# Antibody Fv variants against a disulfide oxidoreductase

The binder covered a largely helical patch of the target, a disulfide oxidoreductase, where methionine, leucine and tyrosine side chains lay among charged ones. All structures were computed, and effects on binding were inferred from those models rather than measured.

Target sequence: MENIPKITDDTILADILKHPKASEILAKYKLPCLHCPMSAYEINMLRIGDVAKRYGLDIKGLLEELNKSCR

Starting Fv: VH: EVQLVESGGGLIQPGGSLRLSCSASEFTISDHAMTWVRQAPGKGLEWVSIIFTIGITDYADSVKGRFSISRDDSRNTLYLQMNSLRAEDTAVYYCARVHLSKVGDKPGVALDIWGQGTMVTVSS VL: QSALTQPPSASGSPGQSVTISCTGTRSNIGAGNLVSWYQQHPGKAPKLIISEDSKRPSGVPARFSGSKSGNRASLTVSGLQTEDEADYYCSSRNSSEPSIVFGTGTKVTVL

Modelled complex:
């Protein structure tokens, strides 16, 4: 039984990416490649809400699916 | 030499606005996360704001909504727009280059290049 | 705002060692986030002297060393010299707020 914290706007992207299904869900929501050389280490400081705003993503749908699949 | 030089500080009244500049030499500012750090007279260092390479910004709660960090890649210059200034904003303002790292799965942040600082005094 | 806790001062005679503590929380040092240390002489900008808990940048003397255990980091200045008289700050990532957090600072005096 997992005791995984709720994923919110403030959750760090690197922590989200620890979950096996997270990459698939982020790709479904059209998140750009975050493992490209220039931004590889920034994922440890980026909040998912800020990323969604920067790229115009559906943050509500994204958080719902992440919490269903990665909790 | 790799260098950061701040400018634009001065004396301003409460409620006023001021824009700080930070010019970079011998490295490309847009290849790095960049940050502002301030130090009130006789006090410690306080983080103010960061801009990441992808353009996302973040701010300390004490300045959120009043300060805006930006950069102009064509001028290789970082900016801090400061609005609704208060007496507690009085400080030397430093810009710094951010070096992000990871050892194992543990992240790290280091400010490896600092400017000399520019003084902002907010007084009536 | 949360700051990393440091003693306000420390002192030693030339040739002695001084150790400065830096205590954080579960959201920064206690999460294992790497620690950096800065030296600041009066009237000057801070200078990075330790990154990644214990790594010295090029040009920083070997007498500066860093370590970390649990939620506490330490900077040791061995073979203390007159020019080591300065303020010292630790720093770490803080994912809760703000993104970067500094310690309260320690004034080192060489007696």

HC and LC mark the binder's heavy and light chains, each numbered sequentially. Every variant was compared with its parent, the best design at that point.

## LC S96N

LC Ser96, in CDR-L3, made a backbone hydrogen bond to target Arg47. In our computational screen, S96N was predicted to leave binding unchanged. Asparagine held no steady target contact, suggesting that the bond mattered little. The parent stayed.

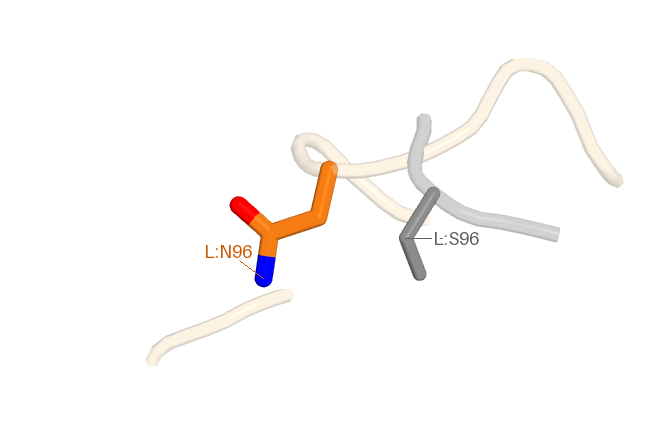
LC S96N, with no target residue near enough to draw; close-ups show old side chains in gray, new ones in orange and target residues in blue. Only one of the repeated predictions is pictured each time, with dashes for its possible hydrogen bonds; the description keeps to bonds found in a majority of the models.

## HC L100I, HC P107V and LC E97K

In CDR-H3, Leu100 lay against target Tyr41 and Glu42, and Pro107 against Asn44. LC Glu97 only grazed target Arg47. The triple variant was probably a better binder by prediction, and became the parent.

HC Ile100 added target Met45 to its contacts, HC Val107 stayed on Asn44, and LC Lys97 settled against Arg47. Fuller hydrophobic coverage of the methionine may have helped, but no mutation was tested alone.

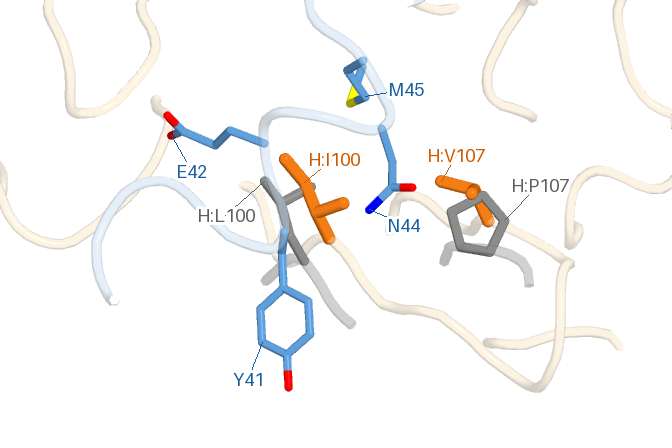
HC L100I and P107V with target Tyr41, Glu42, Asn44 and Met45.

## HC F52I

HC Phe52, in CDR-H2, rested on target Glu42, Met45 and Leu46. The F52I variant was predicted to associate less readily than the parent and was dropped.

Isoleucine lost Met45. Elsewhere, HC Ile54 gained contact with target Tyr55, HC Asp58 moved away from the like-charged target Asp50, and LC Ser96 lost its hydrogen bond. The smaller side chain probably could not span the surface that the ring had covered.

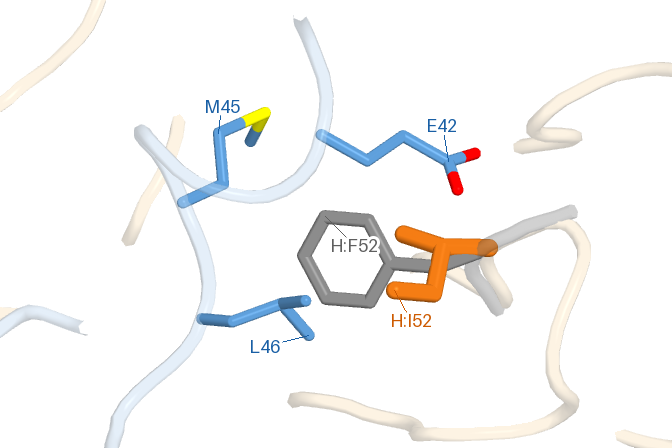
HC F52I with target Glu42, Met45 and Leu46.

## LC S99Y

LC Ser99 lay just within reach of target Met45 and Arg47. The screen predicted about the same binding for S99Y. Tyrosine leaned on both residues and hydrogen-bonded to target Asp50, yet these contacts brought no evident benefit. Serine was retained.

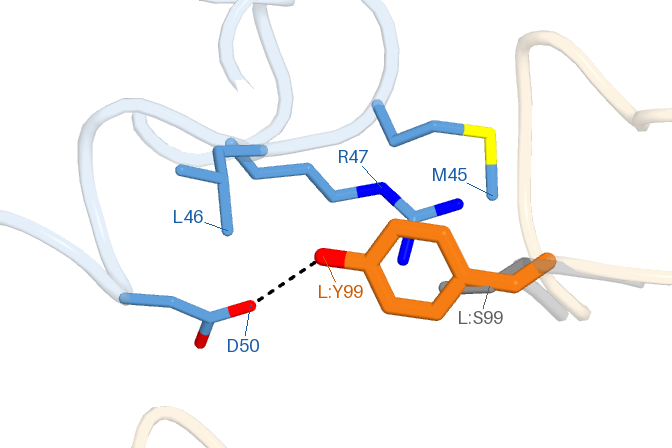
LC S99Y with target Met45, Leu46, Arg47 and Asp50.

## HC I54L

HC Ile54, in CDR-H2, formed a backbone hydrogen bond to target Arg54. The models marked I54L as a likely better binder, and it was carried forward. Leucine made the same bond, so the contacts did not explain the gain. Its different branching may have fitted the neighboring hydrophobic surface better.

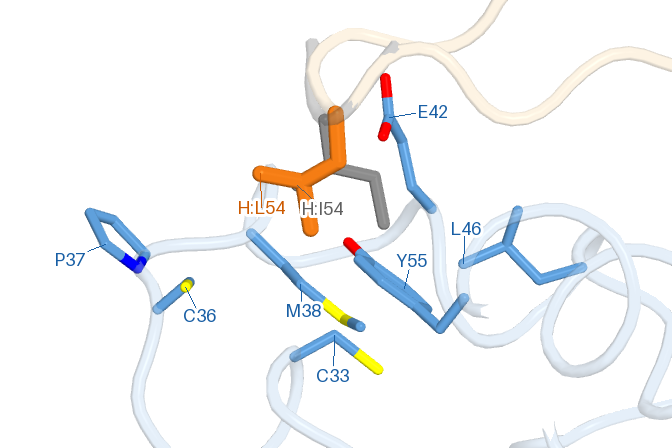
HC I54L with nearby target residues, including Met38, Glu42, Leu46 and Tyr55.

## LC P98Y

LC Pro98, in CDR-L3, only brushed target Arg47. The P98Y variant was expected to associate more readily than the parent, and replaced it.

Tyrosine lay against target Leu46 and Asp50 and hydrogen-bonded to both Asp50 and the Arg47 backbone. The HC Leu54 backbone bond shifted from target Arg54 to Tyr55, while HC Asp58 lost both its salt bridge with Arg47 and its unfavorable proximity to Asp50. A ring tipped with a hydroxyl plausibly suited this spot, where a hydrophobic side chain adjoined polar groups.

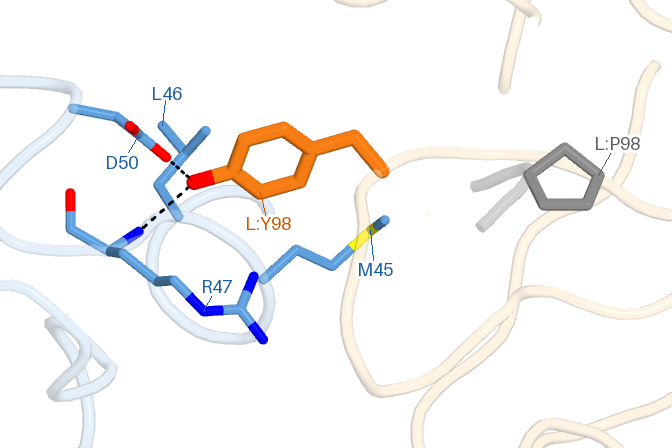
LC P98Y with target Met45, Leu46, Arg47 and Asp50, the old binder laid onto the new pose.

## LC Y98W

This mutation replaced the tyrosine that engaged target Leu46, Arg47 and Asp50. In the screen, Y98W was predicted to weaken binding greatly. Tryptophan touched only target Met45, and LC Ser95 lost a backbone hydrogen bond to Arg47. The bulkier ring, with no hydroxyl, apparently could not take up the same position. Tyrosine stayed.

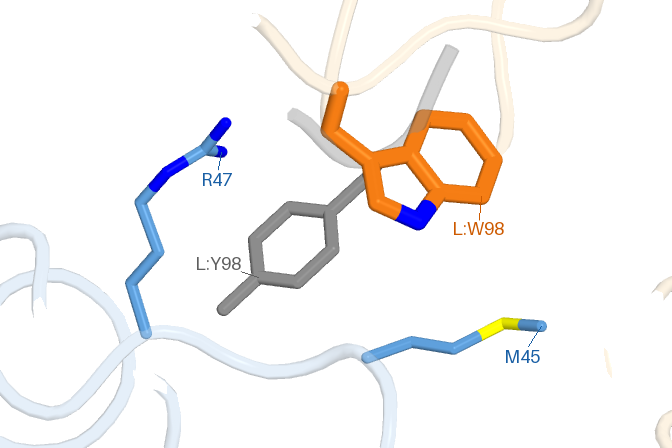
LC Y98W with target Met45 and Arg47, the old binder laid onto the new pose.

## HC A33Y, HC K102Y and LC R93K

HC Ala33, in CDR-H1, skimmed target Glu42, HC Lys102 hydrogen-bonded to Asn44, and LC Arg93 lay on Met45. The combination was modelled as a far worse binder and was discarded. It could not be placed reliably on the target, so its contacts were unknown. Crowding by the new tyrosines was possible, but no single mutation could be blamed.

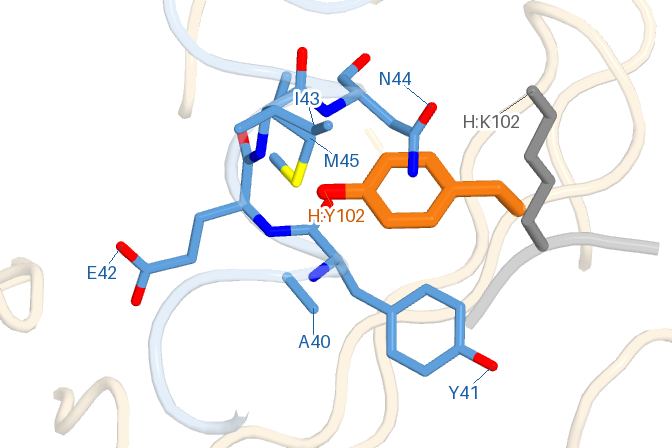
HC K102Y with target residues Ala40 through Met45, the variant laid onto the earlier design's pose.

## LC S95T

LC Ser95 made a backbone hydrogen bond to target Arg47. The S95T variant was predicted to associate about as readily as the parent, which was kept. Threonine preserved the bond, and its extra methyl group found no target contact.

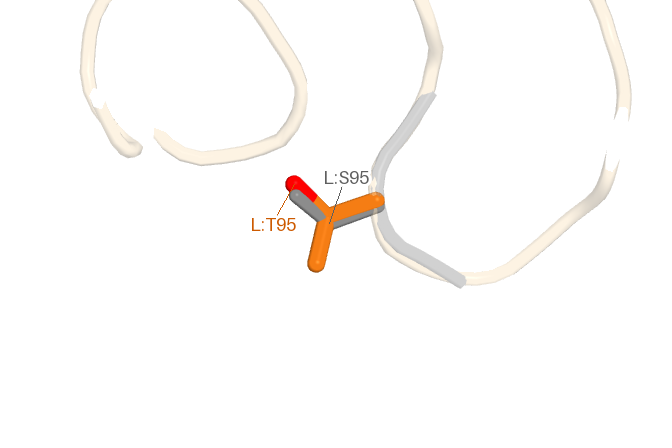
LC S95T, with no target residue near enough to draw.

## LC S96L

In this parent, LC Ser96 had only marginal contact with target Arg47. The screen predicted essentially unchanged binding for S96L. Leucine was equally peripheral, which fitted the asparagine result and suggested a tolerant position. The mutation was not adopted.

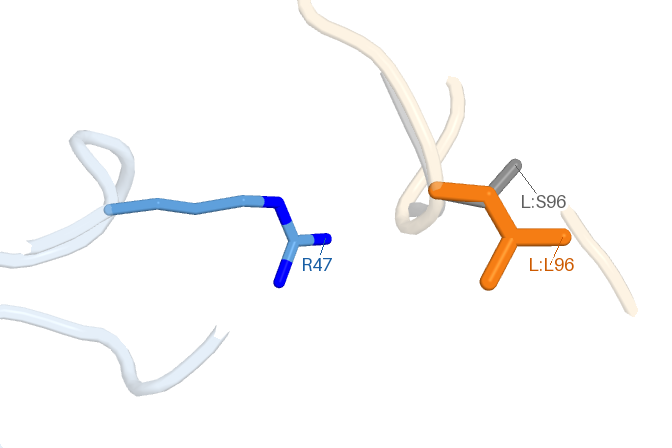
LC S96L with target Arg47.

## HC T53A, HC L54M and LC Y98L

HC Thr53 lay against target Glu42 and hydrogen-bonded to it through both backbone and side chain. HC Leu54 now touched target Ser39 and Leu46 besides bonding to Tyr55, and LC Tyr98 engaged Leu46, Arg47 and Asp50. Together the mutations were predicted to make a worse binder, so the parent stood.

HC Ala53 kept only its backbone bond. HC Met54 retained leucine's contacts, adding target Val51 and a backbone bond to Glu42. LC Leu98 reached only Leu46. Losing the tyrosine's hydrogen bonds was a plausible cause, consistent with Y98W, though it was not isolated.

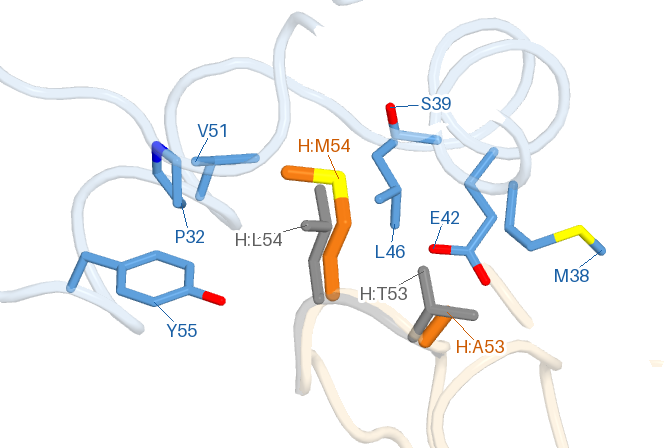
HC T53A and L54M with target residues including Ser39, Glu42, Leu46, Val51 and Tyr55.

## HC F52D, LC S95G and LC K97L

HC Phe52 covered target Glu42, Met45 and Leu46, LC Ser95 bonded to Arg47, and LC Lys97 by now only grazed Arg47. This variant was expected to associate far less readily than the parent and was set aside. Modelling gave no dependable complex. A carboxylate beside target Glu42 and two hydrophobic residues was the likeliest problem, although the LC mutations could have contributed.

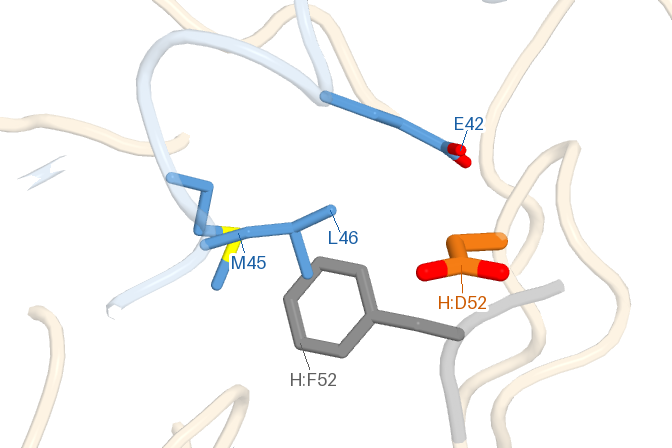
HC F52D with target Glu42, Met45 and Leu46.

## LC S95A

LC Ser95, with its backbone bond to target Arg47, was next changed alone. In the screen, S95A was predicted to leave binding about the same. Alanine made no lasting target contact, so this bond also seemed dispensable. The parent was retained.

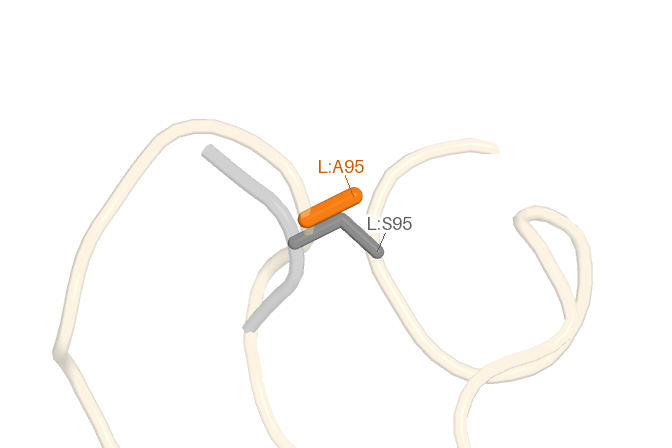
LC S95A, with no target residue near enough to draw.

## HC F52K

This mutation replaced the ring lying across target Glu42, Met45 and Leu46. By prediction, F52K was a far worse binder, and it was rejected. No trustworthy binding position emerged. Although lysine could in principle pair with Glu42, the site appeared to need a broad hydrophobic face, in keeping with the isoleucine and aspartate variants.

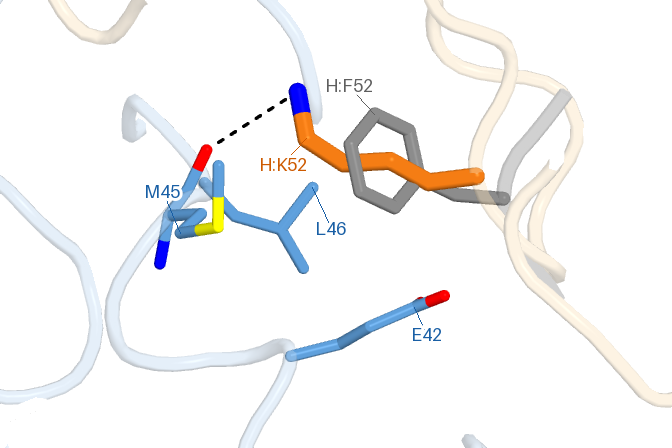
HC F52K with target Glu42, Met45 and Leu46.

## HC T53G

HC Thr53 contacted target Glu42 through both side chain and backbone. The T53G variant was computed to associate about as readily as the parent and was not taken forward. Glycine kept only the backbone bond, implying that the side chain added little and that T53A was an unlikely cause of the earlier triple variant's decline.

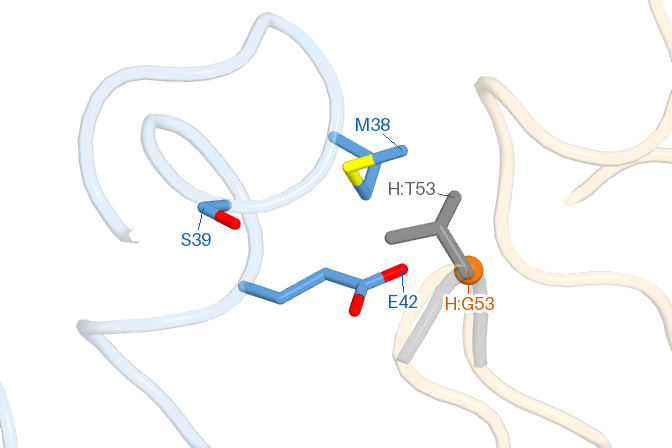
HC T53G with target Met38, Ser39 and Glu42.

## The resulting design

The best design carried HC I54L, L100I and P107V with LC E97K and P98Y. It was predicted to bind far better than the starting Fv, with a confidently modelled interface.

Final Fv: VH: EVQLVESGGGLIQPGGSLRLSCSASEFTISDHAMTWVRQAPGKGLEWVSIIFTLGITDYADSVKGRFSISRDDSRNTLYLQMNSLRAEDTAVYYCARVHISKVGDKVGVALDIWGQGTMVTVSS VL: QSALTQPPSASGSPGQSVTISCTGTRSNIGAGNLVSWYQQHPGKAPKLIISEDSKRPSGVPARFSGSKSGNRASLTVSGLQTEDEADYYCSSRNSSKYSIVFGTGTKVTVL

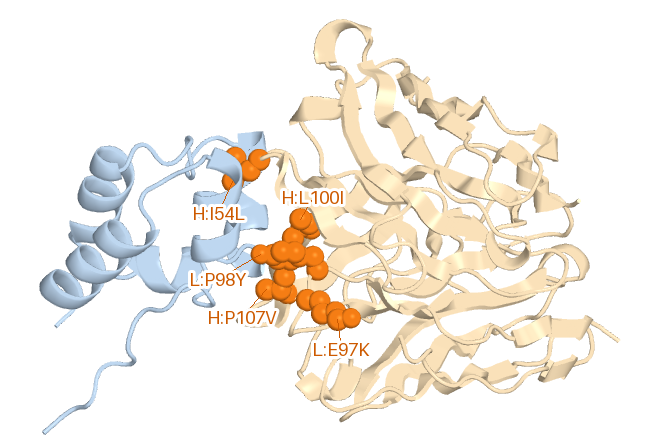
The whole final complex, with the target in pale blue, the binder in pale orange and side chains that differ from the start as orange spheres.

## What this target wants from a binder

The predictions favored hydrophobic coverage of target Met45 and Leu46, with hydrogen bonds alongside. The clearest preferences were phenylalanine at HC 52, spanning both residues, and tyrosine at LC 98, reaching target Asp50 and the Arg47 backbone. Leucine was preferred to isoleucine at HC 54. HC Ile100 and Val107, over target Tyr41, Asn44 and Met45, were supported only jointly with LC Lys97. HC Ile56 and Val109 also covered the hydrophobic patch but were never varied.

HC 53 kept its backbone bond to target Glu42 even without a side chain, and LC 95, 96 and 99 accepted the single substitutions tried without predicted gain. The models argued against smaller or charged residues at HC 52, tryptophan and possibly leucine at LC 98, and the combination of HC A33Y, HC K102Y and LC R93K.